# Minibinder mutations against a Streptomyces anti-sigma factor antagonist

The target is an anti-sigma factor antagonist from Streptomyces.

Target sequence: MERGRFQVQGEVQSAGIGVVRVSGELDYDGVAALEDAVRSVRALGSHCLLLDLSGLTFMDSSGVNALLKARRDAHVTGGWMRIAGPQPPVLKVIELVGLDQAIPLYNSVSDALEA

Starting binder sequence: SIEERLIELIKRGDPKDIEEVLELLKKLKEKYEREIPKNDKELIRKVRRLANIDAAYKILKRGGFDKESKKKIEKYLEEALKNA

Predicted structure:
């Protein structure tokens, strides 16, 4: 049975917004890759982070902690963090723990960009 | 307290206590859910606590107090109960 490998890609869009797209399962093993991608878009000058969760099928407390750290880093430099497109299993975790009270949540990347 | 009872029961790891521990974790979740954070630090702490309580609940429900599950449950509870 194939495991849901965590994958992440980051880019800085023309408006200077760092967009990080994730897929698979975000647990302890995936945190370093996520942190590296966030660091890379920040090193390119982005203070604003949009995390596209549409490919994410699972997230545990390690993933929640990683998102909170990314949020803190964005806020320290006067930027923002937004999350977009979580699938139902991940959305359940977000709402259960109140992560959407700490990080604005949008239905899609397009909605998060237009906020 | 709920916290003290949870620590005691989880350390013992008696299968007879599983339903009580599940109920206590639910009560602890409700306790933290009702807290209204006054600042960003308290909001982040609340989210962290709820995430770890939920993780402990799910592992206990799936695996009871088997050795691997008990170890994870203890770790998640410790993280949830940190005051710092």
């Amino acid at each position: 049975m194939e495991r849901g490998r965590f994958q992440v890609q980051g880019e800085v869009q023309s408006a200077g917004i760092g967009v990080v797209r994730v897929s698979g399962e975000l647990d302890y093993d995936g945190v370093a890759a996520l942190e590296d991608a966030v660091r890379s878009v920040r090193a390119l000058g982005s203070h604003c982070l949009l995390l596209d969760l549409s490919g994410l099928t699972f997230m545990d407390s390690s993933g929640v902690n990683a998102l909170l750290k990314a949020r803190r880093d964005a806020h320290v430099t006067g930027g923002w963090m937004r999350i977009a497109g979580p699938q139902p299993p991940v959305l359940k975790v977000i709402e259960l723990v109140g992560l959407d009270q700490a990080i604005p949540l949008y239905n899609s990347v397009s909605d998060a960009l237009e906020a | 307290s709920i916290e003290e009872r949870l620590i005691e029961l989880i350390k013992r790891g008696d299968p007879k206590d599983i339903e009580e521990v599940l109920e206590l974790l639910k009560k602890l979740k409700e306790k933290y859910e009702r807290e209204i954070p006054k600042n960003d630090k308290e909001l982040i702490r609340k989210v962290r606590r709820l995430a770890n309580i939920d993780a402990a609940y799910k592992i206990l429900k799936r695996g009871g107090f088997d050795k691997e599950s008990k170890k994870k449950i203890e770790k998640y509870l410790e993280e949830a109960l940190k005051n710092a």

All structures and binding effects described here, however plausible, are computed and not measured.

## 1. V47A

The starting binder is the first template, the best design so far, on which mutations are made and against which they are judged. V47A shortens a helix 3 residue that packs against target L68, V97 and L99. The modelled interface deteriorates sharply, and no reliable pose emerges. Alanine is probably too short to fill this hydrophobic patch.

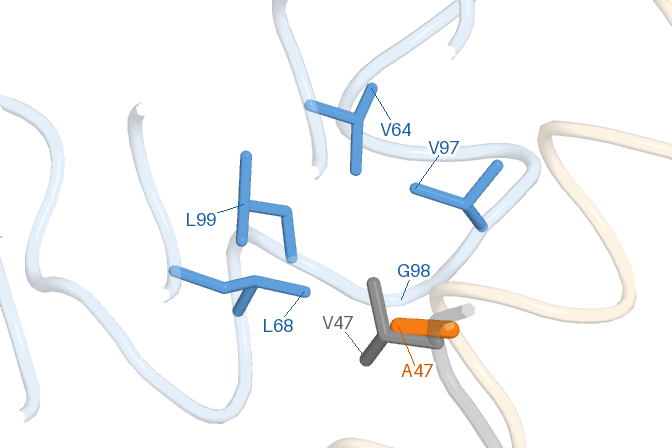
V47A beside target V64, L68, V97 and L99, with the old side chain gray, the new one orange and target residues blue. Each close-up shows one of several predicted models, with close polar atoms joined by dashes; the discussion ignores those that don't recur across predictions.

## 2. L50D

L50, one turn further along binder helix 3, rests on target V97. L50D is predicted to impair binding severely, leaving the binder's placement uncertain. A carboxylate here would likely shed water with only a nonpolar surface to meet it.

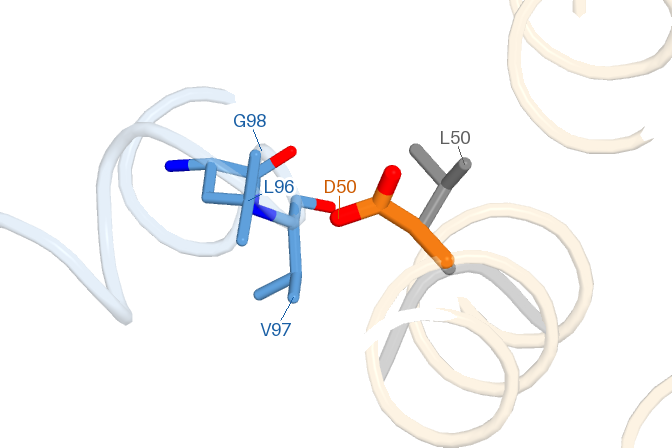
L50D laid onto the template's pose, near target L96, V97 and G98.

## 3. L50Q

L50Q offers target V97 a neutral amide in place of the leucine it touches. This design is a much poorer predicted binder and lacks a convincing pose. Taken with L50D, it suggests that the loss of hydrophobic packing matters even when no charge is added.

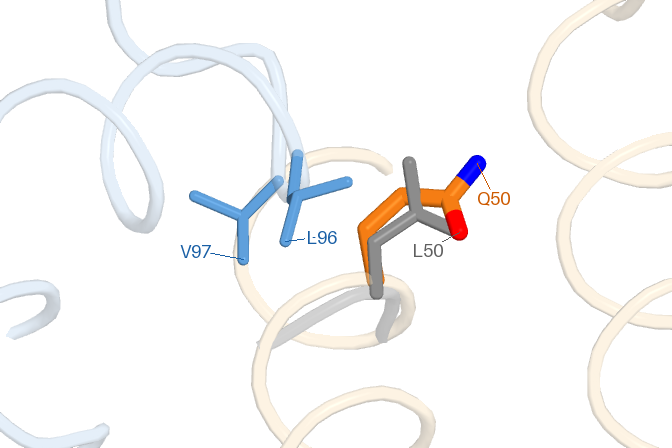
L50Q near target L96 and V97.

## 4. K29R/A51L

Binder K29, in helix 2, touches target L96, while A51, in helix 3, sits against target S61, V64 and V97. The double mutation is predicted to destabilize the complex greatly, and no dependable pose results. Leucine may crowd the space that alanine occupies, although its effect cannot be separated from that of the arginine.

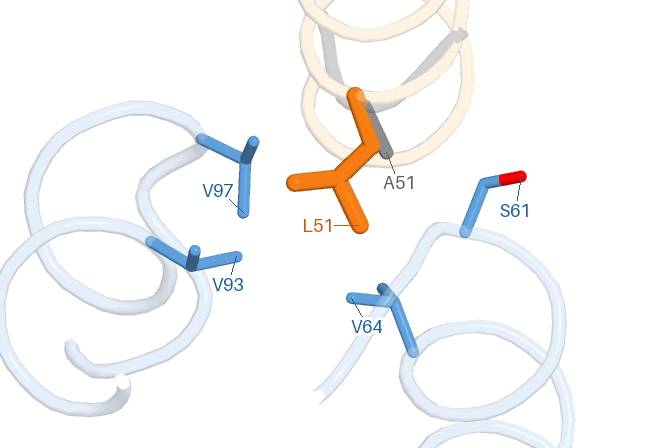
A51L laid onto the template's pose, among target S61, V64, V93 and V97.

## 5. A55D

A55D adds an acid to binder helix 3, where alanine makes no lasting target contact. The modelled interface improves, and this design becomes the template. D55 packs against target S61 and hydrogen bonds to both its side chain and its backbone. These bonds apparently outweigh repulsion from nearby target D60.

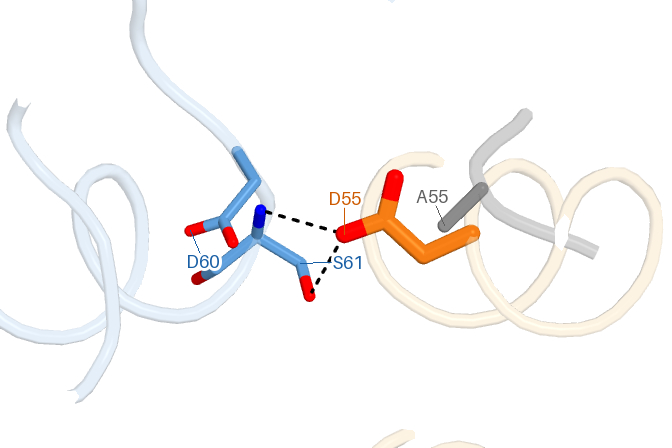
A55D beside target D60 and S61.

## 6. D55K

D55K reverses the charge of the binder residue that bonds to target S61 and lies near D60. The mutation is expected to hurt considerably, and the complex cannot be modelled with confidence. Lysine could in principle pair with target D60, but it cannot accept hydrogen bonds, which seems to matter more here.

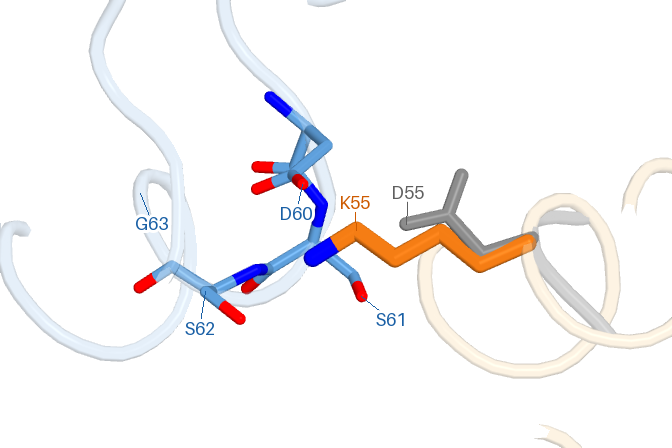
D55K laid onto the template's pose, near target D60, S61, S62 and G63.

## 7. V47T

In the template, binder V47 contacts target L68, V97, G98 and L99. V47T keeps its shape but exchanges a methyl for a hydroxyl. Predicted binding is greatly impaired, with no trustworthy pose. Together with V47A, this implies that the site needs both bulk and nonpolar character.

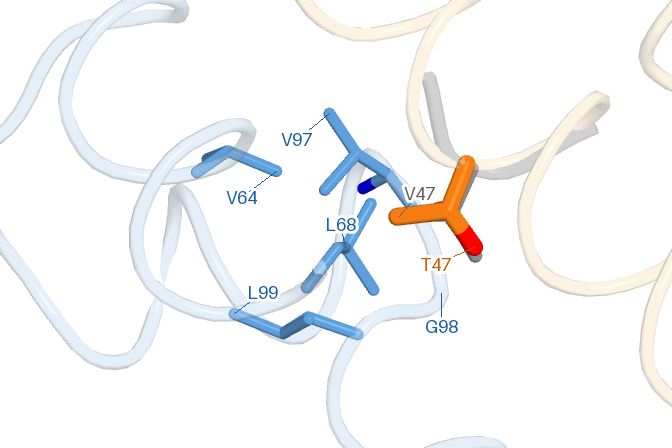
V47T among target V64, L68, V97, G98 and L99.

## 8. A51G/L60M

Both mutations fall in binder helix 3, where A51 touches target S61, V64 and V97, and L60 has no persistent target contact. The modelled interface deteriorates markedly, and the pose is unresolved. Glycine removes a packing methyl and may loosen the helix, but the methionine could also contribute.

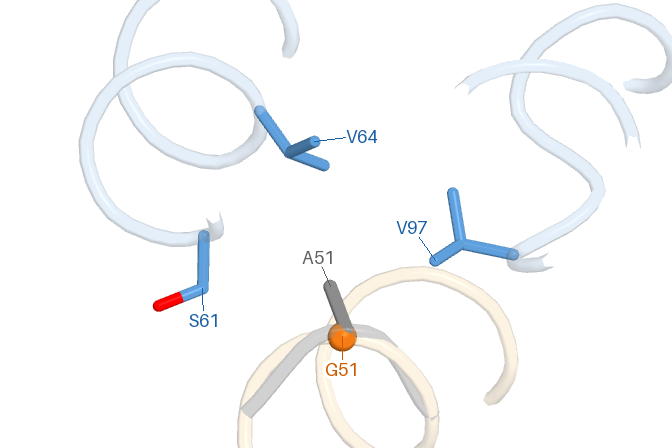
A51G beside target S61, V64 and V97.

## 9. E33F/I44V

Binder E33, in helix 2, has no consistent target contact, and I44, in helix 3, packs against target L68 and R71. The pair is predicted to stabilize the complex and is carried forward into the template. The pose shifts: F33 grazes target L96, V44 keeps only the L68 contact, and binder N52 loses a hydrogen bond to target S61. Phenylalanine may suit the nonpolar surface at target L96, but neither mutation can be credited alone.

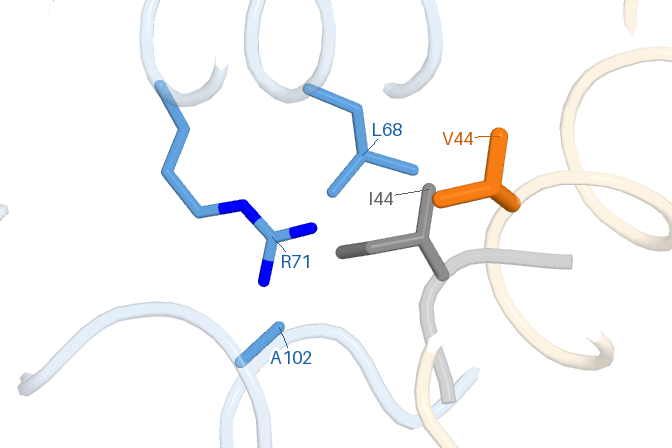
I44V near target L68, R71 and A102.

## 10. A84V

A84V alters the binder's last residue, a loop position with no regular target contact. Predicted binding is essentially unchanged, and the template is retained. Valine also stays clear of the target, which probably explains the indifference.

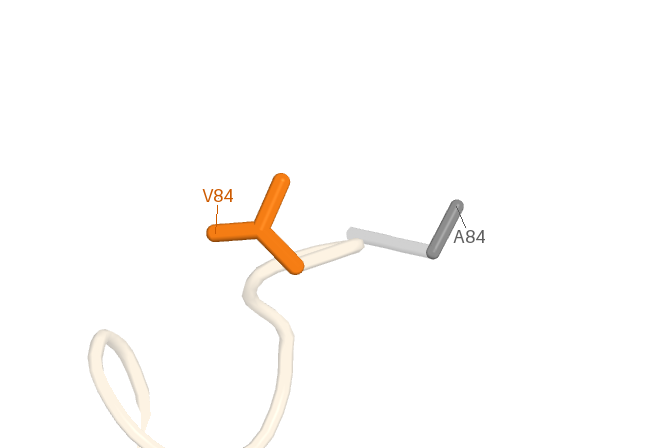
A84V with the template laid onto the new pose, and no target residue close enough to be drawn.

## 11. D55S

Since the pose shift, binder D55 has had no stable target contact. Replacing it with serine gives a far poorer predicted binder. S55 packs against target Y28, binder Y76 hydrogen bonds to the same residue, and binder L43 reaches target L68. These added contacts do not explain the decline, although aspartate now outperforms alanine, lysine and serine at this position.

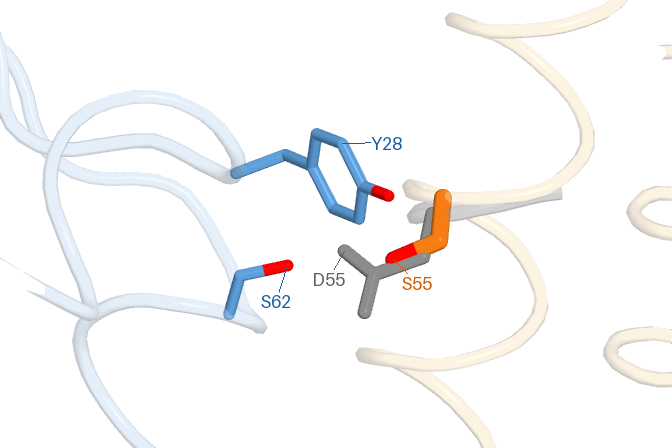
D55S near target Y28 and S62.

## 12. A51E

A51E places a long, charged side chain where binder A51 touches target S61. It is predicted to destabilize the complex severely, and no credible pose is found. The close approach of helix 3 probably leaves too little room for glutamate.

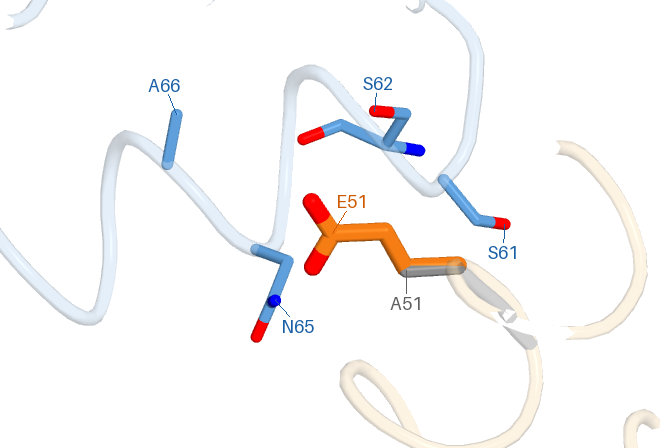
A51E laid onto the template's pose, near target S61, S62, N65 and A66.

## 13. F33W/L50H

Binder F33 brushes target L96, and binder L50 lies on target V97. With both mutated, the modelled interface deteriorates substantially. W33 and H50 each pack against target V97, and binder V47 gains a contact with target G98. A penalty for polar histidine would agree with L50D and L50Q, but the larger tryptophan may share the blame.

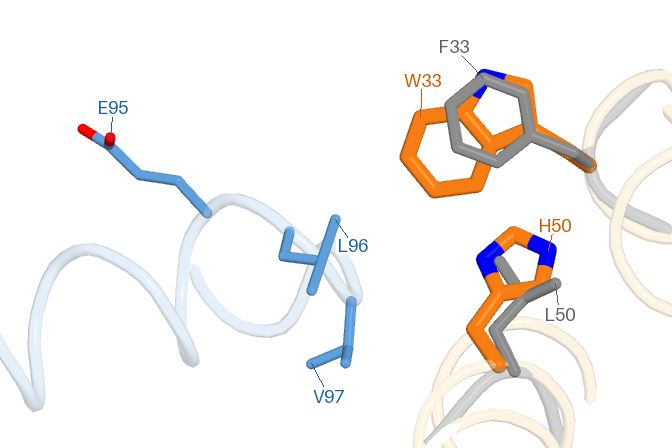
F33W/L50H near target E95, L96 and V97, with the template laid onto the new pose.

## 14. Y76F

Y76F removes the hydroxyl from a binder helix 4 residue that has no sustained target contact. The mutation is predicted to improve binding greatly and joins the template. F76 packs against target Y28, and binder K58 gains a contact with target D27. Without a hydroxyl to desolvate, the ring may settle more readily against the target tyrosine.

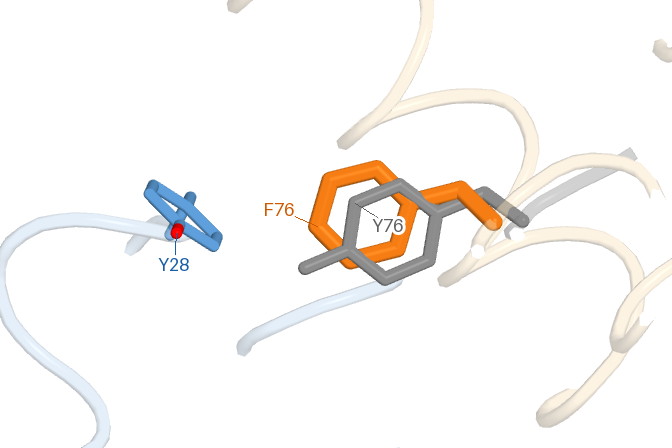
Y76F beside target Y28.

## 15. A51Q

Binder A51 now rests against target S62 and N65. A51Q is expected to hurt badly and yields no well-defined pose. Even with polar neighbors, a neutral amide does not rescue a long side chain, so size is the likely problem, as with glutamate and perhaps leucine.

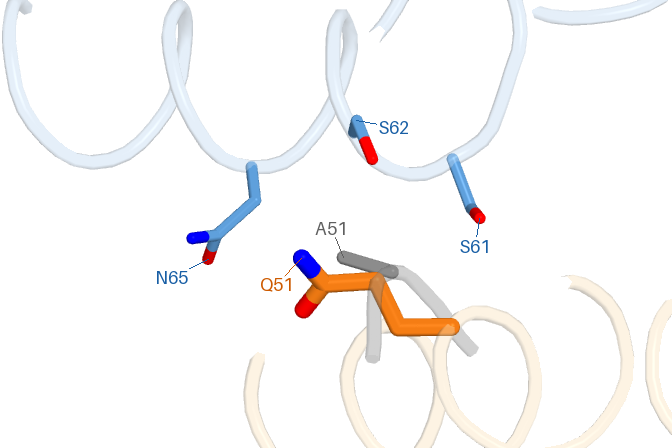
A51Q near target S61, S62 and N65.

## 16. D40N

D40, in binder helix 3, forms a salt bridge with target R71. D40N removes the charge with little change in shape. The design is a much poorer predicted binder, and its pose is in doubt. The ion pair presumably anchors this end of the helix.

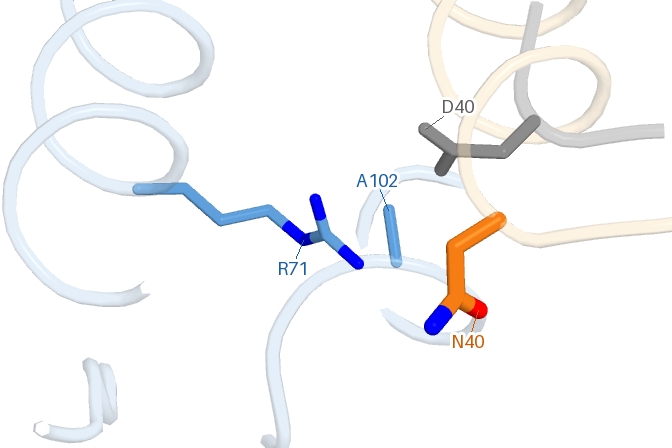
D40N near target R71 and A102.

## 17. K58E

K58E reverses the charge of a binder helix 3 residue that packs against target D27 and forms a salt bridge with it. The predicted complex is strongly destabilized. E58 makes no lasting contact, and the binder moves. Its V47 leaves target V64 and N65, and its A51 leaves N65, while its L43 meets target Q101 and A102, and its V44 meets L68. Repulsion from the acidic target loop probably drives the movement.

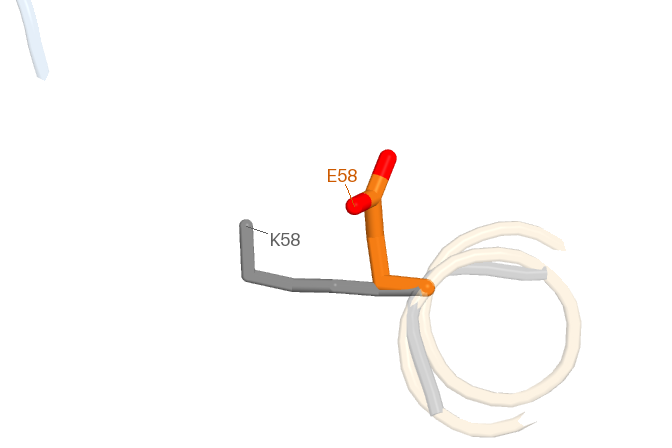
K58E with the template laid onto the new pose, and no target residue close enough to be drawn.

## 18. R62Q

R62Q neutralizes a binder helix 3 residue whose charge pairs with target D29. The modelled interface deteriorates steeply. Q62 only skims target D29, while binder K58 gains a salt bridge to it and binder F33 packs against target V97. These gains apparently fail to replace the arginine's ion pair.

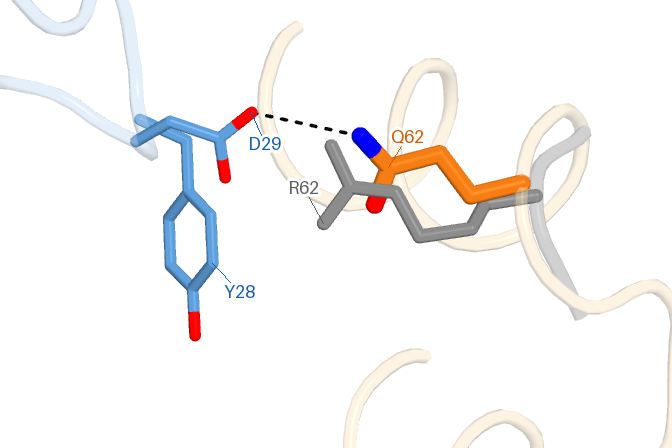
R62Q near target Y28 and D29.

## Final design and target preferences

The best design overall is design 14, which carries E33F/I44V/A55D/Y76F. It is a far better predicted binder than the starting sequence, and its interface is modelled with confidence.

Final binder sequence: SIEERLIELIKRGDPKDIEEVLELLKKLKEKYFREIPKNDKELVRKVRRLANIDDAYKILKRGGFDKESKKKIEKFLEEALKNA

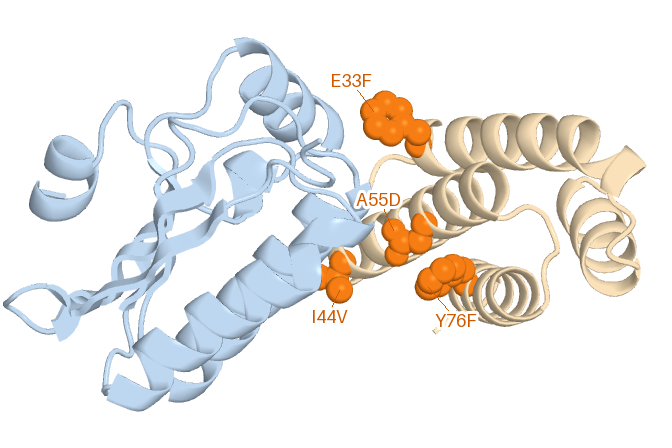
The final complex, with the target pale blue, the binder pale orange and side chains that differ from the start shown as orange spheres.

The predictions favor a binder helix with a nonpolar middle and complementary charges at either end. In the middle, binder position 47 prefers valine, which packs against target V64, N65 and L68, and position 51 prefers alanine, close to target S62 and N65. Leucine is favored over the polar residues tried at binder position 50, although it makes no steady contact in the final pose.

At one end, an acid at binder position 40 pairs with target R71. At the other, basic residues at 58 and 62 pair with target D27 and D29. Aspartate is preferred at binder position 55, where it finally hydrogen bonds to target S62 and touches Y28, while binder D54, never mutated, bonds to target S61. Target Y28 also receives binder I59 and F76, with phenylalanine strongly favored over tyrosine at 76. Binder F33 covers target L96, though its benefit is seen only together with I44V.

The predictions argue against shrinking binder position 47, adding polarity at 47 or 50, lengthening the side chain at 51, and neutralizing or reversing the charges at 40, 55, 58 and 62.